# Shaping an antibody interface against an AsnC family protein

A tryptophan on a strand, just ahead of a proline-rich loop, is the landmark of this site on an AsnC family protein from Actinomycetota. Nearby runs a helix studded with charged side chains. The binder, an antibody Fv, spans both surfaces.

Target sequence: MERTERHKTDALVKARRQVDAVRVAQDELEVFIARARYWGATWSEIADALGISRQSAHERYRHLRYNPADRTAWHEPPLPI

Starting design: VH: QVQLQESGPGLVKPSETLSLTCTVSGFSVSDNNLHWVRQAPGKGLEWLGVIFISGRPLYNTPFTSRLTISVDTSKNQFSLKLSSVTAADTAVYYCARQKGNYFDHWGQGTLVTVSS VL: EIVLTQSPDFQSVTPKEKVTITCRASQSVSYKLHWYQQKPDQSPKLLIKHTSILMSGIPSRFSGSGSGTDFTLTINSLEAEDAATYYCQQGYSWPVTFGQGTKLEIK

A model of the two together, with the target as the first chain:
Amino acid sequence: MERTERHKTDALVKARRQVDAVRVAQDELEVFIARARYWGATWSEIADALGISRQSAHERYRHLRYNPADRTAWHEPPLPI
Amino acid sequence: QVQLQESGPGLVKPSETLSLTCTVSGFSVSDNNLHWVRQAPGKGLEWLGVIFISGRPLYNTPFTSRLTISVDTSKNQFSLKLSSVTAADTAVYYCARQKGNYFDHWGQGTLVTVSS
Amino acid sequence: EIVLTQSPDFQSVTPKEKVTITCRASQSVSYKLHWYQQKPDQSPKLLIKHTSILMSGIPSRFSGSGSGTDFTLTINSLEAEDAATYYCQQGYSWPVTFGQGTKLEIK
């Protein structure tokens, strides 16, 4: 009982830490893509770096913008058709 | 030190235009996405709109016909104009700086009362 | 538009008790959910960004969790200075939206 509960609790704590690490990595990925675009990377170059198609890279990230002053990124809404 | 401060008339008559200015220091208006958020007395926060680094504005849907957000780079300020105000526009108005997809700094807020 | 619904609207809490505030999104906001504290006559203050990341200077009794549509702000042992209104905000899609707020009072 006590050992089983300790193992369960330890695993859940570690899983929560990994969820936080994944969220940080996802945010950093968007920042790095936005930064690459800001400094002139083509969608082909980004696609190669990500290991995905050019079309997928463009579809997912084409509205991404970068602020070099604070090194953050955001998705800006598309212009109306 | 990053700072935002709202200024403008505290009293506006119905049907007139509410006009506010946010003066910033510690950063440039041209390097940041900058927002207006308001809060009616005893109510929650309501997002009004943004002016992006590019100079493009985006307004919350209820305000698209009445709201103008603009920037004055030379004074390091950005502003809000809300036309055809009613008592429903009585609120504390905040300016705020976007970082990523959240707001890291807010002004102190300024109360604007719409009253005859 | 993504609607954020907080629960409860109001809670009166004894000091040192654990407080849980929830925020539910009408559609997924992934991890892009943030929490603010607003004390009377003050502007909002960012507590937690990206669901669970505590901002510098925020006491460790505050924590956040959740993903997708269901999020929680926890105050592990309430202090008197924690009496405030708490808001969630999503940064996933435009327009930016806030929850309606949860007011905490001390008994």
């Amino acid at each position: 009982m006590e050992r089983t509960e300790r193992h369960k609790t330890d695993a859940l704590v570690k899983a929560r830490r990994q969820v936080d690490a994944v969220r940080v990595a996802q945010d950093e990925l968007e920042v790095f893509i936005a930064r690459a675009r800001y400094w002139g990377a083509t969608w082909s170059e980004i696609a190669d770096a990500l290991g995905i198609s050019r079309q997928s890279a463009h579809e997912r990230y084409r509205h991404l913008r970068y602020n070099p002053a604070d090194r953050t990124a955001w998705h800006e809404p598309p212009l109306p058709i | 030190q990053v700072q935002l401060q709202e200024s403008g008339p505290g009293l506006v008559k119905p049907s007139e235009t509410l006009s506010l200015t946010c003066t910033v220091s510690g950063f440039s208006v041209s390097d940041n996405n900058l927002h207006w958020v308001r809060q009616a007395p005893g109510k929650g926060l309501e997002w009004l709109g943004v002016i992006f680094i590019s100079g493009r504005p985006l307004y919350n849907t209820p305000f698209t016909s009445r709201l103008t957000i603009s920037v004055d780079t030379s004074k390091n300020q950005f502003s809000l104009k809300l036309s055809s105000v009613t008592a429903a526009d009585t609120a504390v108005y905040y300016c705020a700086r976007q970082k990523g997809n959240y707001f890291d700094h807010w002004g102190q807020g300024t109360l604007v009362t719409v009253s005859s | 538009e993504i609607v954020l619904t907080q629960s409860p609207d109001f809670q009166s809490v004894t000091p040192k008790e654990k407080v849980t505030i929830t925020c539910r999104a009408s559609q997924s906001v992934s991890y892009k959910l943030h929490w603010y504290q607003q004390k009377p006559d003050q502007s909002p203050k960012l507590l937690i960004k990206h669901t669970s990341i505590l901002m510098s200077g925020i006491p460790s009794r505050f924590s956040g969790s959740g993903s997708g549509t269901d999020f929680t702000l926890t105050i592990n042992s309430l202090e008197a200075e924690d009496a405030a209104t708490y808001y969630c905000q999503q940064g996933y899609s435009w327009p930016v939206t806030f929850g309606q707020g949860t007011k905490l009072e001390i008994k």

Residues are numbered sequentially along each chain, not by an antibody convention. All structures and effects described here are computed predictions, plausible but untested by experiment.

## The heavy chain along the strands and loop

The first edit, heavy-chain R56Y, replaces a CDR-H2 arginine that hydrogen-bonds to the backbone of target P77 and rests against L79. If this edit is made, binding to the target is expected to be comparable to that of the starting design, which remains the current lead. The tyrosine lies against target L79 and P80, so added nonpolar contact may offset the lost hydrogen bond.

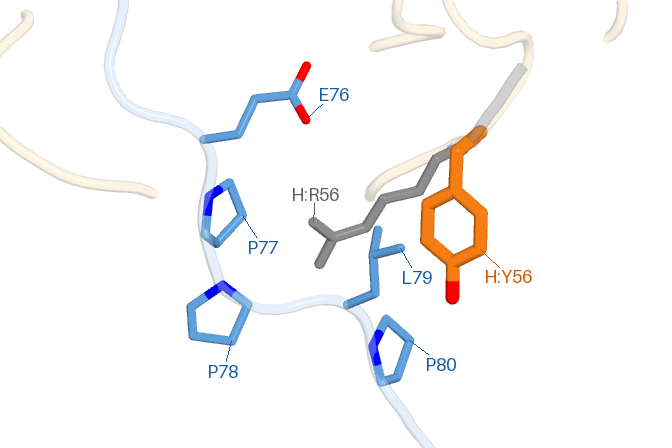
Heavy-chain R56Y is shown with the old side chain in gray, the new one in orange and target E76 through P80 in blue. Dashes in these pictures mark polar contacts in a single prediction; a bond that most other predictions lack is treated as absent in the text.

Heavy-chain N33V alters a CDR-H1 asparagine that sits against the landmark tryptophan, target W74. This variant is predicted to bind about as well as the current lead and is not kept. Valine meets the same ring, which suggests that the contact does not depend on asparagine's amide.

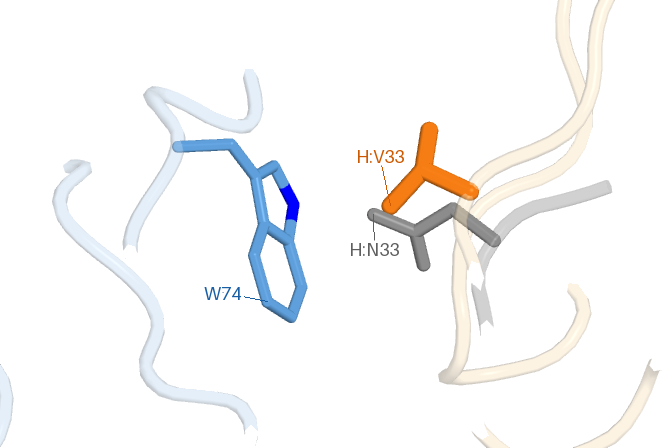
Heavy-chain N33V is shown beside target W74.

Heavy-chain D31G removes the side chain of a CDR-H1 residue whose backbone hydrogen-bonds to target N67. The predicted effect is to leave binding as it is, and the aspartate stays. Glycine makes the same bond, as is reasonable for an interaction that uses only the binder's main chain.

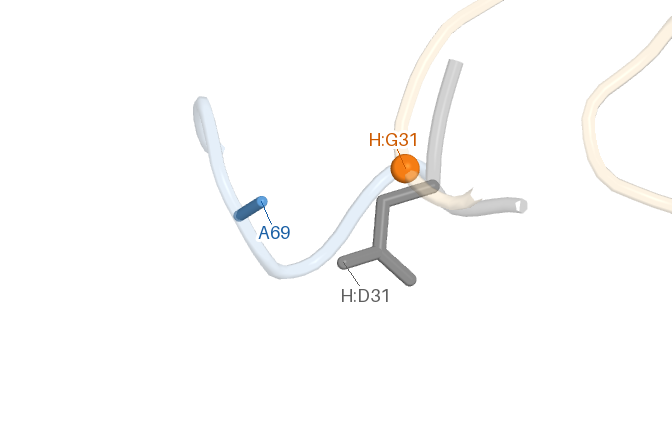
Heavy-chain D31G is shown near target A69.

## Contacts on the helix and around the strands

Light-chain I53L changes a CDR-L2 isoleucine that only grazes V24 on the target helix. Set against the current lead, the variant is predicted to be superior in binding, and it becomes the lead. Leucine settles against target D20, R23 and V24. It branches farther from the backbone than isoleucine, which probably lets the same volume reach more of the helix.

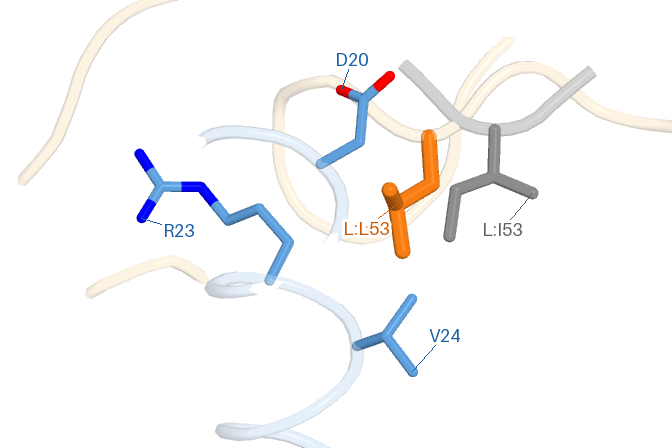
Light-chain I53L is shown with target D20, R23 and V24.

Heavy-chain S54R puts a long, positive side chain in place of a CDR-H2 serine that brushes target E76. With this edit, binding is expected to be comparable, so the lead is unchanged. The arginine ends up near the like charge of target R65, which may cancel any benefit of having an acidic residue nearby.

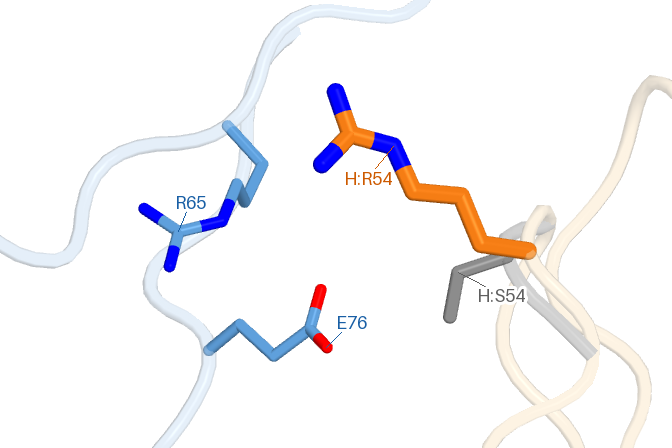
Heavy-chain S54R is shown with target R65 and E76.

Light-chain W94Y replaces a CDR-L3 tryptophan that hydrogen-bonds to the backbone of target H75 and leans on P77. This variant is predicted to bind less avidly than the current lead and is set aside. Tyrosine keeps the proline contact, and heavy-chain F52 gains one with target W74, but the hydrogen bond disappears. That loss may contribute in this setting.

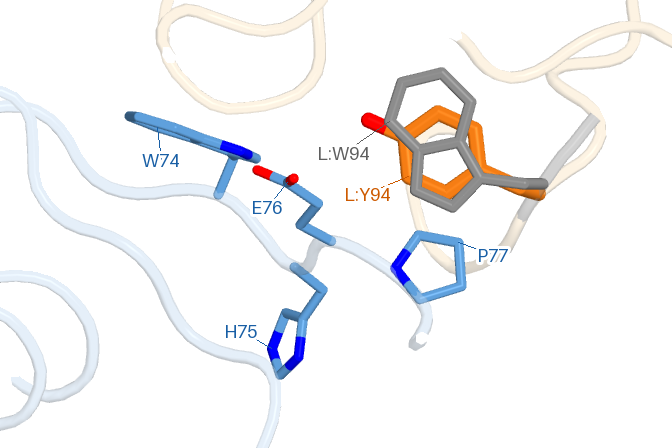
Light-chain W94Y is shown with target W74, H75, E76 and P77.

Heavy-chain N32H changes a CDR-H1 asparagine in faint contact with target N67 and D70. The edit is predicted to strengthen binding and is carried forward alongside light-chain I53L. Histidine rests against target D70, and heavy-chain K99 regains a contact with D70 that it has in the starting model. The larger ring plausibly fills space that asparagine leaves open.

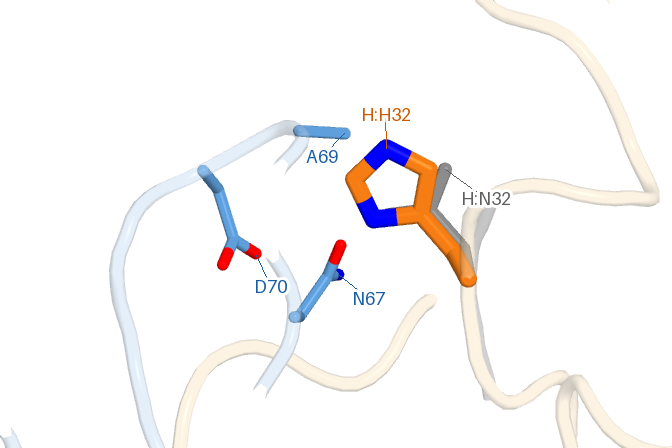
Heavy-chain N32H is shown with target N67, A69 and D70.

Light-chain T51I alters a CDR-L2 threonine lying against target R23. Compared with the current lead, the variant has superior computed binding and takes its place. Isoleucine touches the same arginine, while light-chain Y31 loses its contact there, so the contacts alone do not explain the gain. A more hydrophobic side chain may better suit the arginine's hydrocarbon stem.

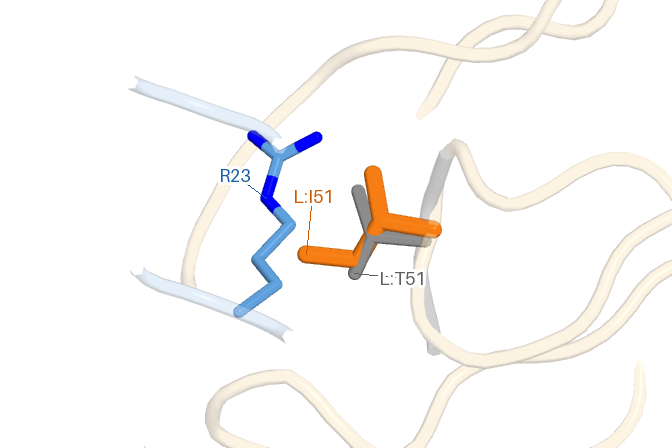
Light-chain T51I is shown beside target R23.

## The region between helix and strands

Heavy-chain G100R adds a large side chain to CDR-H3, where the glycine backbone hydrogen-bonds to target T72. If this edit is made, binding is predicted to be far poorer, so the lead keeps glycine. Arginine forms salt bridges with target D27 and E30 and a hydrogen bond to the backbone of A73. However, the T72 bond is gone, and heavy-chain K99 loses touch with target D70. Accommodating arginine probably disturbs the loop's fit, at a cost that attractive charge pairs cannot repay.

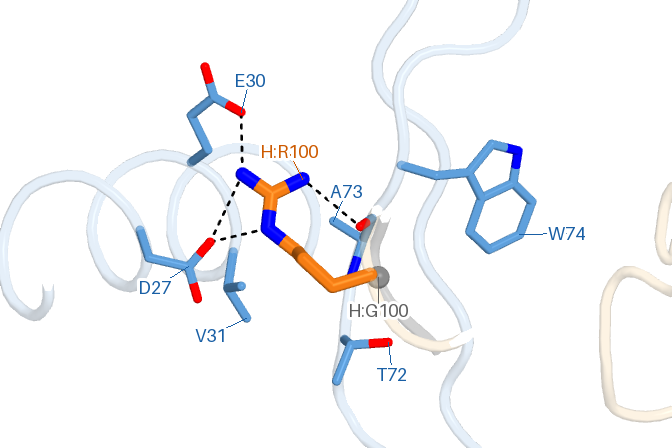
Heavy-chain G100R is shown with target residues including D27, E30, T72 and A73.

Light-chain Y31T shortens a CDR-L1 residue that now lies across target Q26 and D27. The variant is expected to bind less avidly than the current lead and is dropped. Threonine only skims target R23 and Q26, apparently lacking the reach to cover this patch.

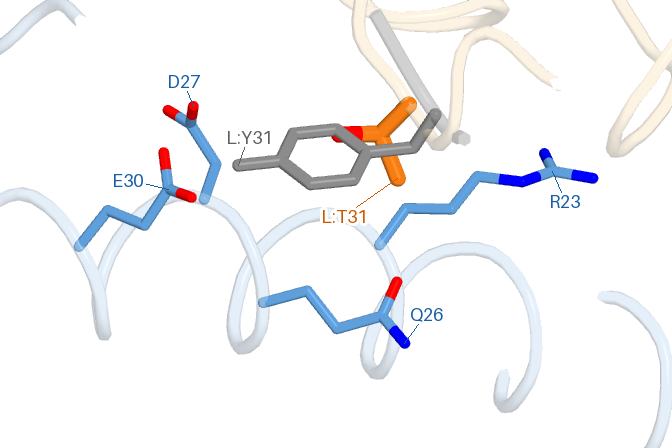
Light-chain Y31T is shown with target R23, Q26, D27 and E30.

Light-chain W94Y is next made in the updated lead, where tryptophan still bonds to the backbone of target H75 and touches P77. This time the edit is expected to leave binding about as it is, and tryptophan is retained. Tyrosine again keeps the proline contact without the hydrogen bond, while heavy-chain F52 loses contact with target P77. Because the bond vanishes in both variants, its loss cannot explain their different outcomes, and the preference for tryptophan is uncertain.

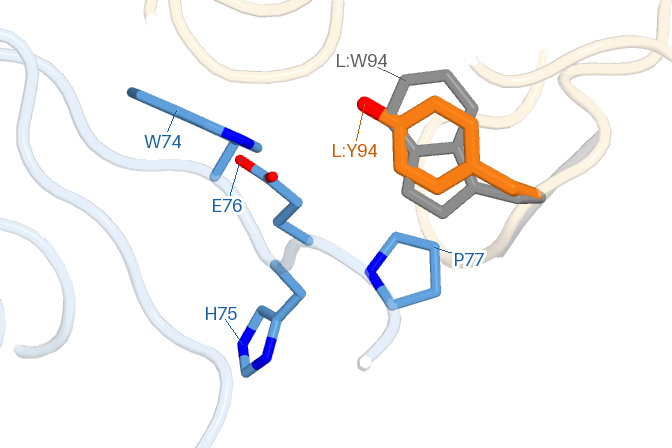
Light-chain W94Y is shown beside target W74 through P77.

Heavy-chain I53T places a smaller, polar residue where a CDR-H2 isoleucine contacts target N67 and W74. Set against the current lead, the variant is indistinguishable in predicted binding and is not adopted. Threonine retains only a glancing contact with W74, suggesting that close packing here contributes little.

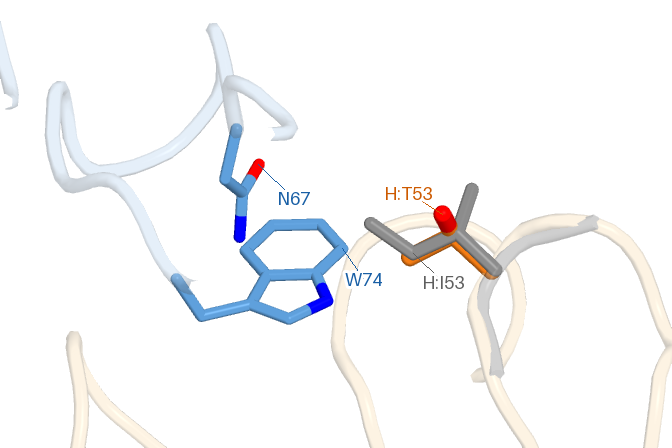
Heavy-chain I53T is shown with target N67 and W74.

## The light chain on the charged helix

Light-chain K32H replaces the CDR-L1 lysine that forms a salt bridge with target E30. The modelled effect is to weaken binding, so lysine stays. Histidine scarcely reaches the glutamate. Being shorter and mostly uncharged at neutral pH, it is probably a poor partner for that acid.

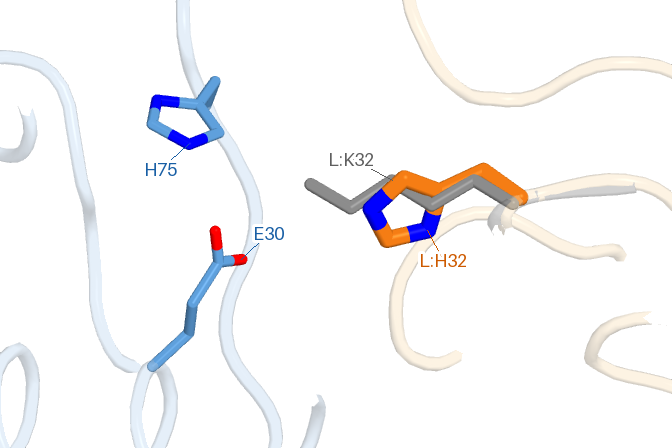
Light-chain K32H is shown with target E30 and H75.

Light-chain Y31H substitutes a smaller ring for the tyrosine covering target Q26 and D27. If this edit is made, binding is expected to be poorer, and the lead stands. Histidine holds on to Q26 but not D27. Together with the threonine variant, this suggests that the position needs tyrosine's length and breadth.

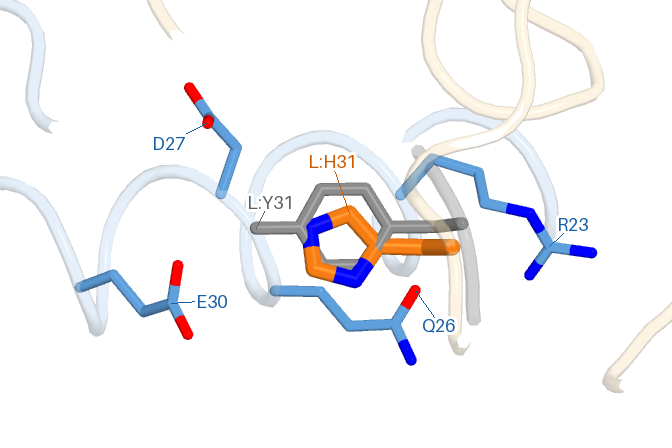
Light-chain Y31H is shown with target R23, Q26, D27 and E30.

Light-chain S52Y enlarges a CDR-L2 serine that hydrogen-bonds to target D20 and R23. The variant is predicted to bind far less avidly than the current lead and is not kept. Tyrosine presses against both residues without bonding to either. Light-chain Y31 regains target R23, but light-chain L53 loses D20. The ring seems to sacrifice well-placed polar interactions while disturbing its neighbor.

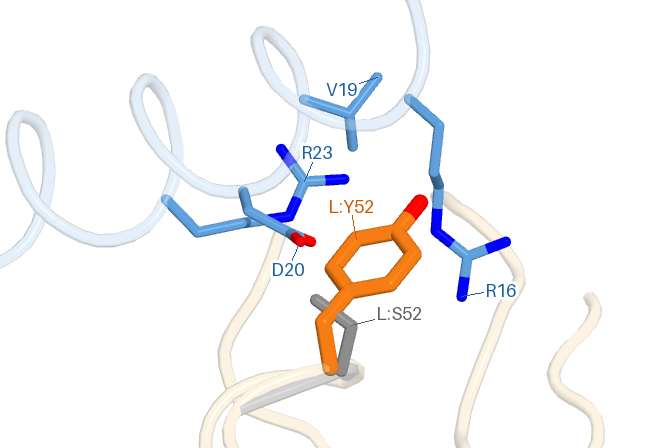
Light-chain S52Y is shown with target R16, V19, D20 and R23.

Light-chain S52W exchanges the same serine, with its bonds to target D20 and R23, for tryptophan. Against the current lead, its predicted binding is far inferior, and serine remains. Tryptophan lies on target D20 and makes neither bond. Although light-chain Y31 again reaches target R23, light-chain H50 loses D27 and light-chain L53 loses D20 and V24. Both aromatic variants point to a position with little room for bulk.

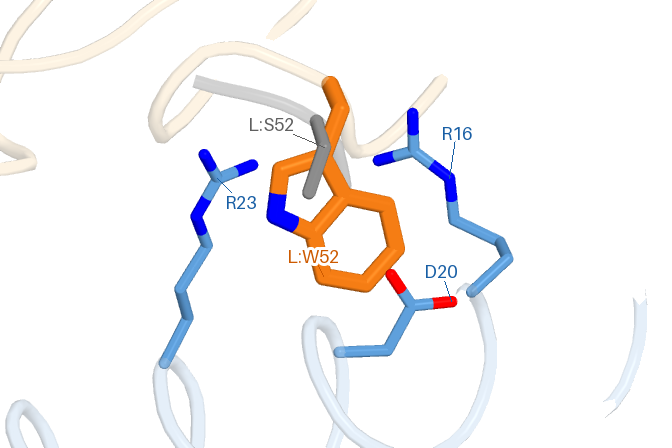
Light-chain S52W is shown with target R16, D20 and R23.

## The interface as a whole

The best design combines heavy-chain N32H with light-chain T51I/I53L. It is predicted to bind far better than the starting design, and its interface is modelled with confidence.

Final design: VH: QVQLQESGPGLVKPSETLSLTCTVSGFSVSDHNLHWVRQAPGKGLEWLGVIFISGRPLYNTPFTSRLTISVDTSKNQFSLKLSSVTAADTAVYYCARQKGNYFDHWGQGTLVTVSS VL: EIVLTQSPDFQSVTPKEKVTITCRASQSVSYKLHWYQQKPDQSPKLLIKHISLLMSGIPSRFSGSGSGTDFTLTINSLEAEDAATYYCQQGYSWPVTFGQGTKLEIK

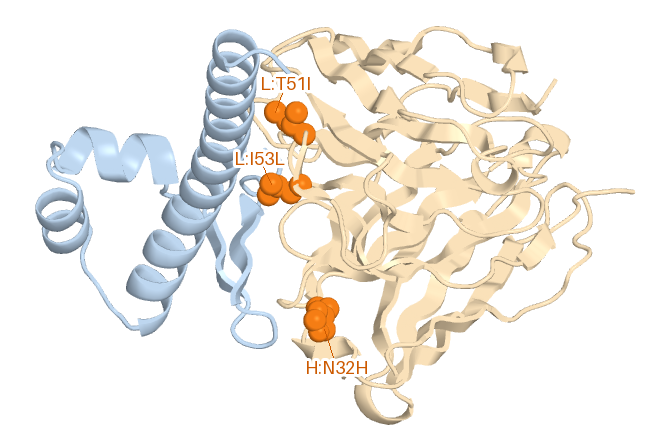
The final complex is shown with the target in pale blue, the binder in pale orange and the side chains that differ from the start as orange spheres.

On the target helix, the predictions favor a small hydrogen-bonding residue flanked by hydrophobic ones: light-chain S52 bonds to target D20 and R23, with light-chain I51 against R23 and light-chain L53 against D20 and V24. They also favor the long aromatic side chain of light-chain Y31 over target Q26 and D27, and the positive charge of light-chain K32 opposite target E30.

Along the strands and loops, they favor a histidine at heavy-chain position 32 against target D70 and a glycine at heavy-chain position 100, bonded through its backbone to target T72. Tryptophan is the safer choice at light-chain position 94, though the evidence is mixed. Heavy-chain positions 31, 33, 53, 54 and 56 each tolerate the substitution tried, without predicted gain.

The predictions argue against shortening light-chain Y31 or giving up the salt bridge of light-chain K32. They argue most strongly against aromatic bulk at light-chain S52 and arginine at heavy-chain G100, where new contacts come at the expense of the hydrogen bonds that small residues already make.